Minibinder variants against a Clostridium type II secretion system protein E domain

The binder covered a largely hydrophobic surface formed by two target strands and the helices and loops around them, with charged residues at its edges. The target was a bacterial type II secretion system protein E domain-containing protein from Clostridium, and the sequence may represent just one domain. All structures came from modelling, and all effects on binding were computed from those models rather than measured.

Target sequence: MIGEIRDEETAKIAVRASITGHLVLSTLHTNGAMATISRLIDMGIPSYLVADSLVVVLAQRLVRKLCPYCKAEYKVMNEEFEHLGFKRGEKTYSAVGCNKCCETGYKGRTVIYELLEMDSNHRSIIVRNGISDELWKYCNENKSSSLKDSCKTLVLNGITSIEEFISATYSYNFK

Starting binder, 76 residues: GGPEDRVAIVVFYNPELYEAEDEAGLRRRSEAIRALAEAMVEVQQKQGIESNVEDMLEKLAKLSPKMKATLDAENQ

Structure prediction before any mutation:
């Protein structure tokens, strides 16, 4: 195991260990699965080595959990939410605020995630073009799990709110 | 946000070093890596958020002794 990857030297150790047949788990600070590939290359790891060694990227973000004492049922009525993948009439919950959550409507945080499993097409694209629009499109179309899907599950289960969904996935959608 | 806000957990493994394995063996390994990643999310959702992989794996080992044994074998 490797701790956090912060620089080229640590990244090279991880890649070298994987090439000798070891399973290496580590962490990076990145905005997403695609950004993780970009960061490894920007650190100085050649694209073909990233393509040969990286198998899985699990990118995580935190969202606030709804306060269990004051959350209120919300049936989806806003047309703006329909293009985000929420059907009109779906039961969700909204934040309210009470003395147990210091009037925020939220208590604690939890994890949403996206999972990128590298396949031969990801590897081929990285070797040919490095970081490119082609890679971005392929990653988005072929993720094993997306931040939106992960967060939507939590919204429908009453763990978090549609507002947190928008906030957590906003920069992803906005670009 | 802080470091926990935007963390990628990465798995490096060169499957070509194991190409002597049949396709079923490669699929089992790929599915094990996926299951590990999903289990790490579940640990953080149920037992608390961790930014340190070693601490996450320690919590996972308490929940799944088979997974710990697999990880220990792969690092030998």
């Amino acid at each position: 195991m490797i701790g956090e990857i912060r620089d080229e030297e640590t990244a090279k150790i991880a890649v070298r260990a994987s090439i000798t047949g070891h399973l290496v788990l580590s962490t990076l600070h990145t905005n997403g699965a695609m950004a993780t590939i970009s960061r490894l290359i920007d650190m100085g790891i050649p694209s073909y080595l990233v393509a040969d060694s990286l198998v899985v990227v699990l990118a995580q973000r935190l969202v606030r959990k709804l306060c269990p004492y004051c959350k209120a049922e919300y049936k989806v009525m806003n047309e703006e939410f329909e293009h985000l993948g929420f059907k009109r009439g779906e039961k969700t919950y909204s934040a309210v605020g009470c003395n147990k959550c210091c009037e925020t409507g939220y208590k604690g945080r939890t994890v949403i995630y996206e999972l990128l499993e590298m396949d031969s097409n990801h590897r081929s694209i990285i070797v040919r073009n490095g970081i490119s629009d082609e890679l971005w499109k392929y990653c988005n179309e072929n993720k094993s799990s997306s931040l939106k899907d992960s967060c939507k599950t939590l919204v429908l289960n009453g763990i978090t709110s549609i507002e947190e969904f928008i906030s957590a996935t906003y920069s992803y959608n906005f670009k | 946000g802080g470091p926990e806000d935007r963390v990628a957990i990465v798995v490096f493994y060169n499957p070509e070093l194991y190409e002597a394995e049949d396709e079923a063996g490669l699929r089992r390994r790929s599915e094990a890596i996926r299951a590990l990643a999903e289990a790490m999310v579940e640990v953080q959702q149920k037992q608390g958020i961790e930014s340190n992989v070693e601490d996450m794996l320690e919590k996972l080992a308490k929940l799944s002794p088979k997974m710990k044994a697999t990880l220990d074998a792969e690092n030998q």

Binder residues 6–12 formed a strand whose backbone hydrogen bonds alternated between target segments 24–30 and 55–60. The binder's second helix lay over the same strands. Each variant carried substitutions in the template, the best binder so far, which was initially the starting design.

1. P15→A and L36→W together greatly increased predicted affinity. In the binder's first helix, proline had only grazed target D52. Alanine, which has the backbone NH that proline lacks, formed a backbone hydrogen bond with D52 and touched target R123. In the second helix, tryptophan kept leucine's contact with target L25 and also reached V56, V57, L58 and L115. This variant could not separate the two effects, and both substitutions entered the template.

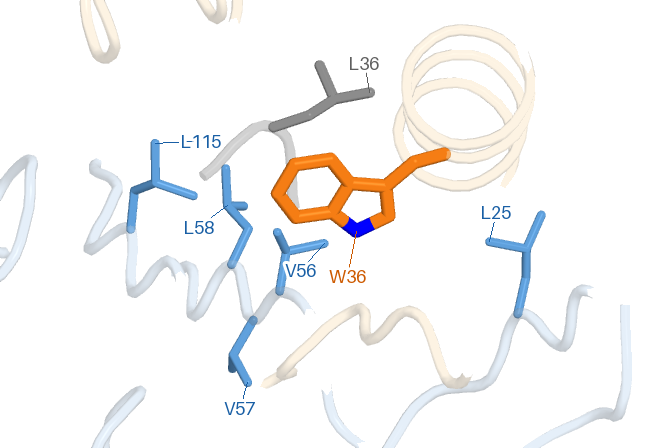
L36→W near target L25, V56, V57, L58 and L115 (blue), with the old side chain gray, the new one orange and the old binder laid onto the new pose. Throughout, dashed lines are the polar contacts of just the one model drawn; the text counts only contacts that most of the models share.

2. Y13→L, in the loop just after the binder strand, was expected to reduce affinity sharply. Leucine kept the backbone hydrogen bond to target S53 and the contacts with L23 and V55, but lost tyrosine's contacts with target G21 and H22. The shorter side chain probably could not reach far enough along that target loop. The template kept Y13.

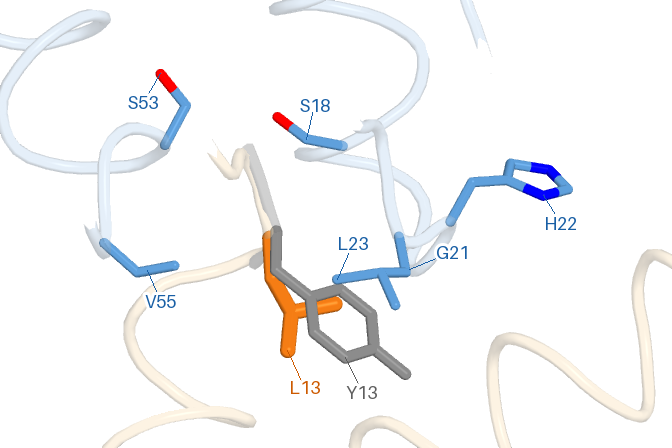
Y13→L beside target G21, H22, L23, S53 and V55.

3. With V11→Y in the binder strand, predicted affinity decreased greatly. Tyrosine retained valine's contacts with target L25, V55 and V56 and added L23, while binder A32 lost its own contact with L23. A bulky ring may have crowded a site suited to compact, strand-favoring valine. The substitution was dropped.

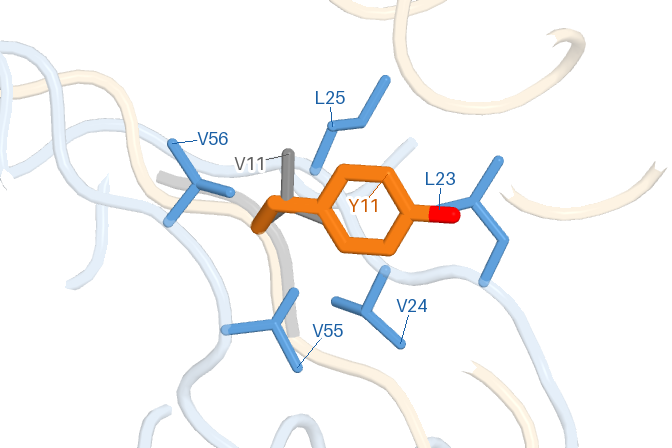
V11→Y among target L23, V24, L25, V55 and V56.

4. Pairing Y13→L with K46→R gave a large decrease in predicted affinity. Binder position 46, in the second helix, had no lasting target contact as either lysine or arginine. Leucine again lost target G21 and H22, and its effect alone in variant 2 made it the likely cause. Neither substitution was kept.

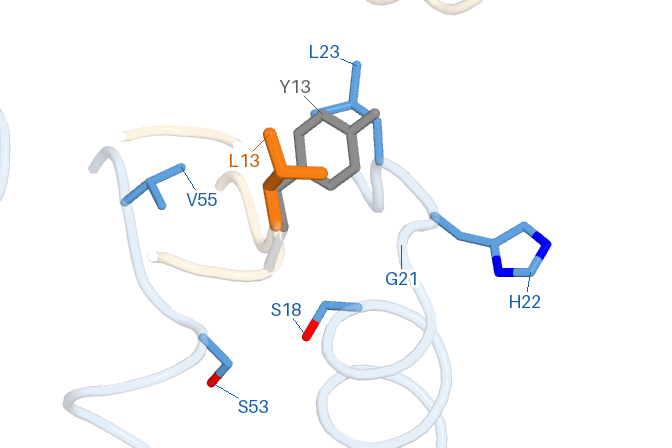
Y13→L in variant 4, with target G21, H22, L23 and V55.

5. Y13→L with E23→A was expected to reduce affinity greatly. Removing the charge at binder position 23, in the second helix, altered a residue that made no stable contact with the target before or after. The loss of target G21 and H22 recurred, again pointing to leucine. The template was unchanged.

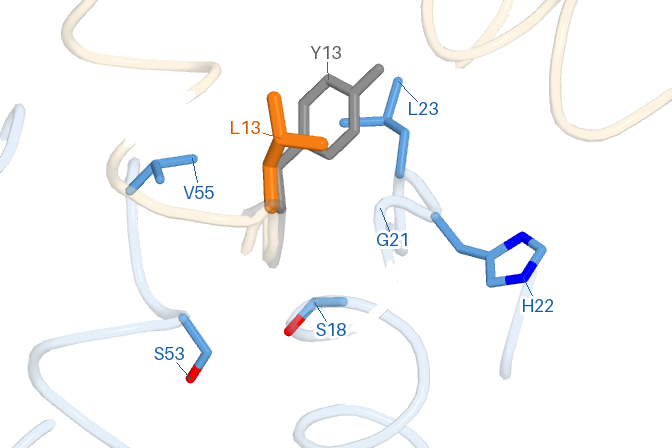
Y13→L in variant 5, near target S18, G21, H22 and L23.

6. Predicted affinity decreased steeply with F12→Y and K66→V. At the end of the binder strand, phenylalanine had filled a mostly nonpolar pocket lined by target I5, A14, V15, V24, L40, S53 and L54. Tyrosine hydrogen-bonded to target S26 but kept only A14 and V24 of that lining, suggesting that its hydroxyl fitted poorly. In the fourth helix, valine lost lysine's faint contact with target E117. The pocket seemed the likelier cause, although neither substitution was isolated. Both were discarded.

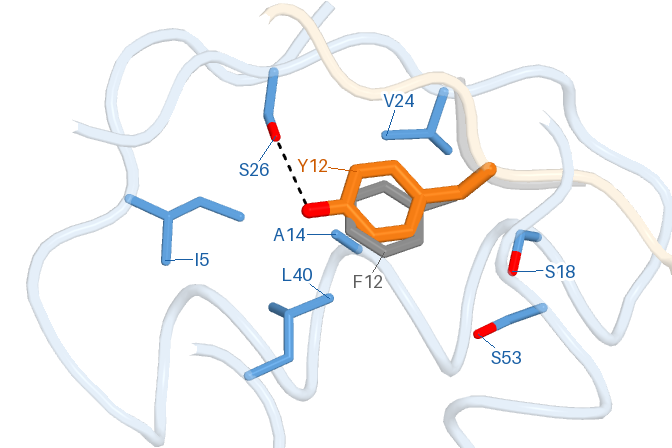
F12→Y with target I5, A14, V24, S26 and L40.

7. F12→L combined with M56→Q was expected to reduce affinity by a wide margin. Of the target pocket, leucine reached only A14, V24 and L54, probably leaving space that the ring had filled. In the binder's third helix, polar glutamine lost methionine's contact with target Y113. The pose also shifted, so the cost could not be assigned to one site. The template kept F12 and M56.

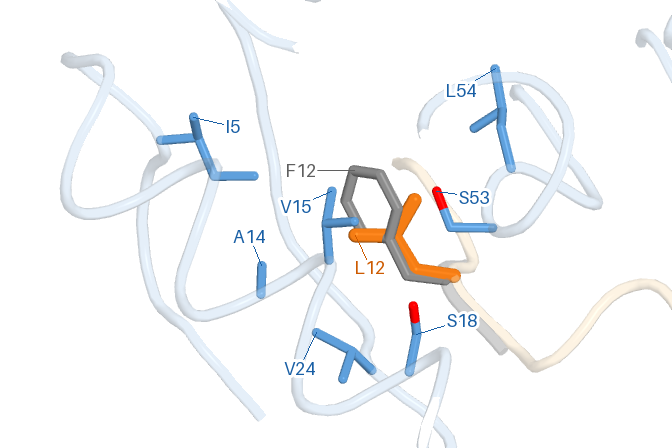
F12→L with target I5, A14, V15, V24 and L54.

8. The adjacent strand substitutions A8→K and I9→V strongly decreased predicted affinity. Alanine had rested against target T36, whereas lysine stretched to target T30, G32, V57 and A59 and hydrogen-bonded to the T30 backbone. Valine lost isoleucine's contact with target Q60. Both positions kept their backbone pairing, but the binder moved, perhaps to accommodate a long, charged side chain in a tight space. Neither was carried forward.

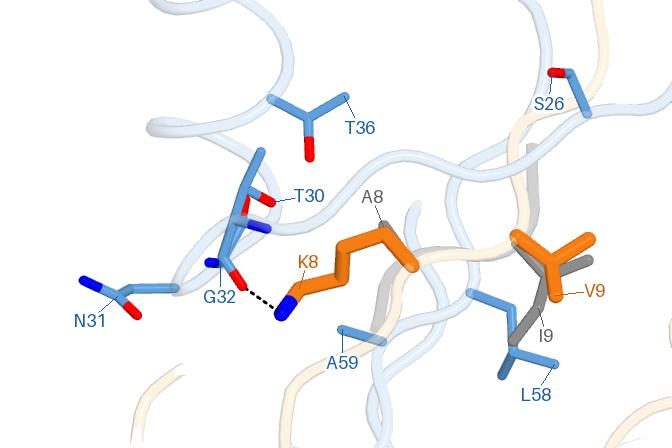
A8→K and I9→V near target T30, G32, T36, L58 and A59.

9. For E42→R, in the second helix, the decrease in predicted affinity was large. Glutamate had only brushed target M1, and arginine found no consistent partner. Contacts changed elsewhere, including the loss of binder Y13's contact with target G21, but they did not clearly explain so large an effect from this charge reversal. E42 stayed.

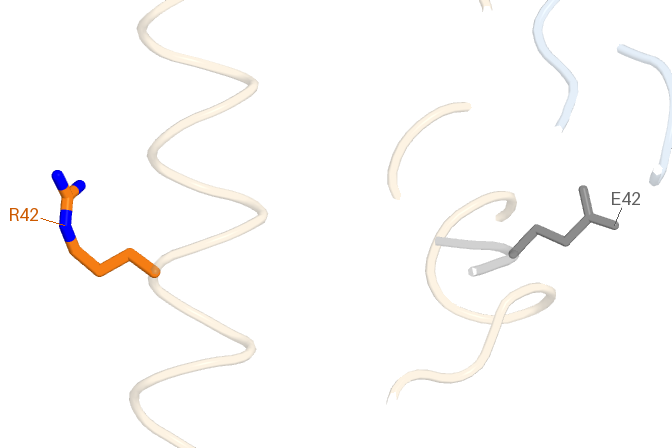
E42→R, with the old binder laid onto the new pose and no target residue close enough to draw.

10. K66→M left predicted affinity essentially unchanged. Both side chains made only marginal contact with target E117, suggesting that the positive charge contributed little. Binder Q44 and M56 lost interactions with target Y113 at no evident cost. The template retained lysine.

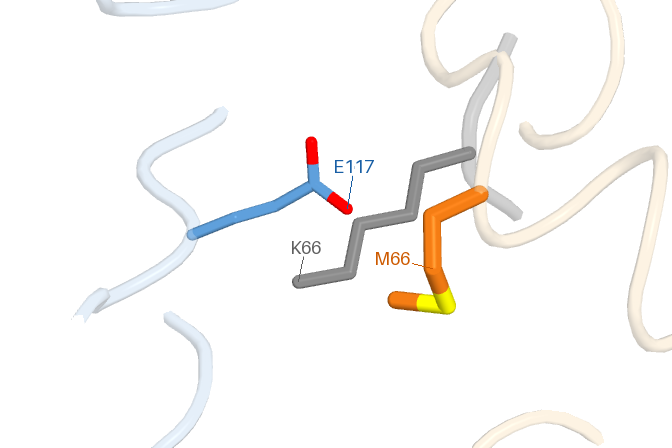
K66→M beside target E117.

11. The reversion W36→L was expected to enhance affinity. Leucine touched only target L58, giving up tryptophan's contacts with L25, V56, V57 and L115. However, its neighbors in the second helix gained contacts: binder E31 with target L23, binder A35 with target L25, and binder M40 with target Y113. The smaller residue may have let the helix settle more evenly. This variant became the template. It differed from the start only by P15→A, which pointed to alanine as the source of the gain in variant 1.

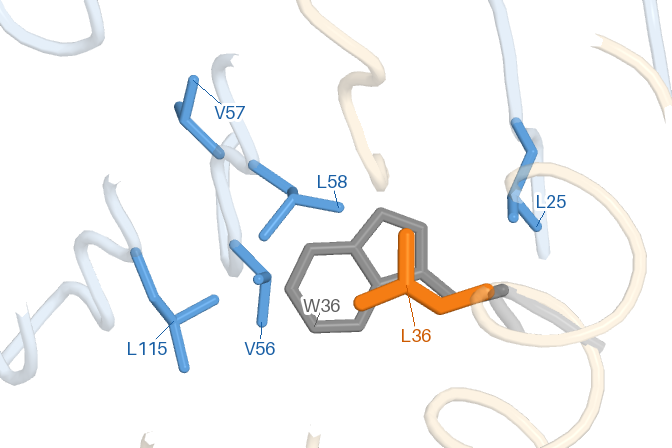
W36→L with target L25, V56, V57, L58 and L115.

12. With Y13→R, predicted affinity held about level. Arginine gave up target H22 and V55, but kept L23 and the backbone bond to S53, and hydrogen-bonded to the backbone of target G21. Compared with leucine at this position, the result suggested that reaching G21 mattered more than having an aromatic ring. Y13 remained in the template.

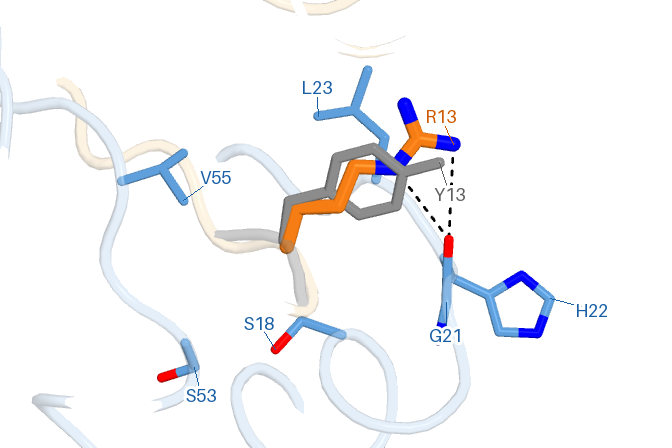
Y13→R near target G21, H22, L23, S53 and V55.

13. A15→P together with E31→R made no appreciable difference to predicted affinity. Proline lost the backbone hydrogen bond to target D52 but, unlike in the starting design, sat against both D52 and R123. Arginine in the second helix touched target L23, as glutamate had. Either arginine offset a cost of proline, or the hydrogen bond mattered less than it had seemed; the contacts did not settle which. The template kept A15 and E31.

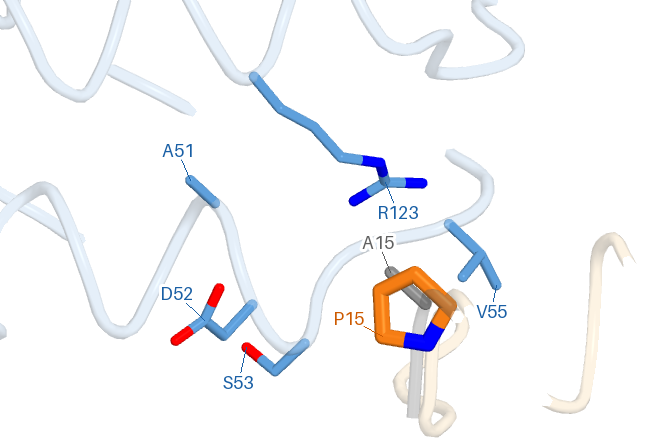
A15→P beside target A51, D52, S53 and R123.

14. E4→L and S64→M, both in binder loops, were expected to reduce affinity severely. Position 4 exchanged a glancing contact with target H29 for a backbone hydrogen bond to target Q60, while binder D5 switched its salt bridge from target R109 to R61. Methionine lost serine's hydrogen bond to target E117 and lay against target L23, V24 and L25 instead. Either polar-to-hydrophobic change could have disturbed the fit, and neither was retained.

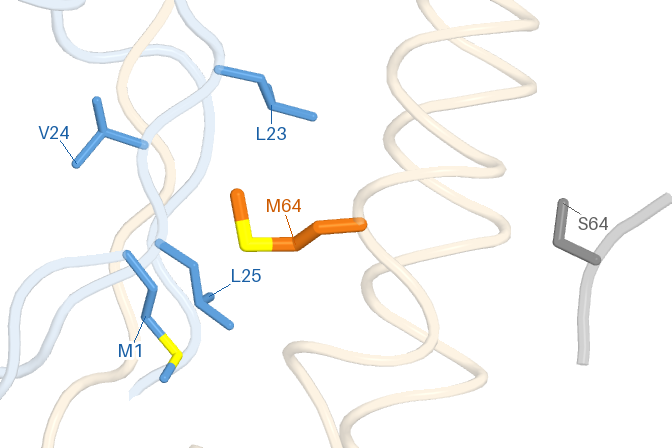
S64→M near target M1, L23, V24 and L25, with the old binder laid onto the new pose.

15. Combining V11→L with Y13→I greatly decreased predicted affinity. Leucine kept valine's contacts with target V55 and V56 but traded L25 for L23. Isoleucine lost tyrosine's contacts with target G21 and H22. These changes echoed the earlier costs of extra bulk at binder position 11 and shorter reach at 13, although their shares were unresolved. The template stood.

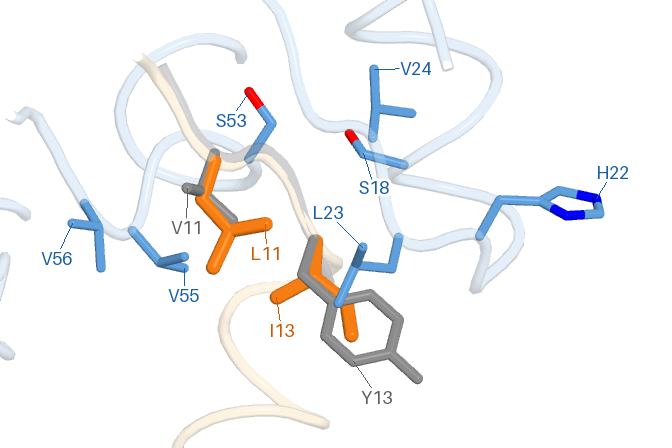
V11→L and Y13→I among target H22, L23, V24, V55 and V56.

The best design overall was variant 11. Its only net substitution was P15→A, and its predicted affinity was far higher than that of the starting binder.

Final binder: GGPEDRVAIVVFYNAELYEAEDEAGLRRRSEAIRALAEAMVEVQQKQGIESNVEDMLEKLAKLSPKMKATLDAENQ

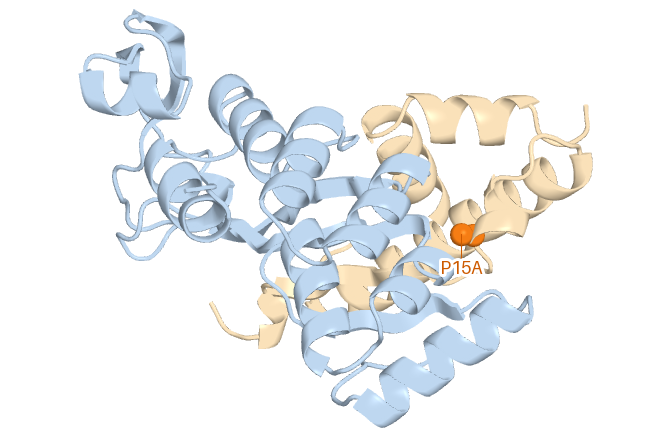
The whole final complex, with the target pale blue, the binder pale orange and the P15→A side chain as orange spheres.

For this target, the predictions favored a binder strand at positions 6–12 paired with both target strands. Along it, they favored phenylalanine at 12 for the nonpolar pocket, compact valine at 11 and probably a small residue at 8. Binder position 13 did best with a side chain that reached target G21, whether tyrosine or arginine. Alanine was preferred at 15, next to target D52, although proline was tolerated alongside E31→R. At 36, leucine was preferred to tryptophan despite touching less of the target.

The predictions argued against tyrosine at binder position 11, leucine at 13 and arginine at 42. Less certainly, because the substitutions came in pairs, they also argued against shrinking F12 or adding a hydroxyl to it, placing lysine at 8, and making loop positions 4 and 64 hydrophobic.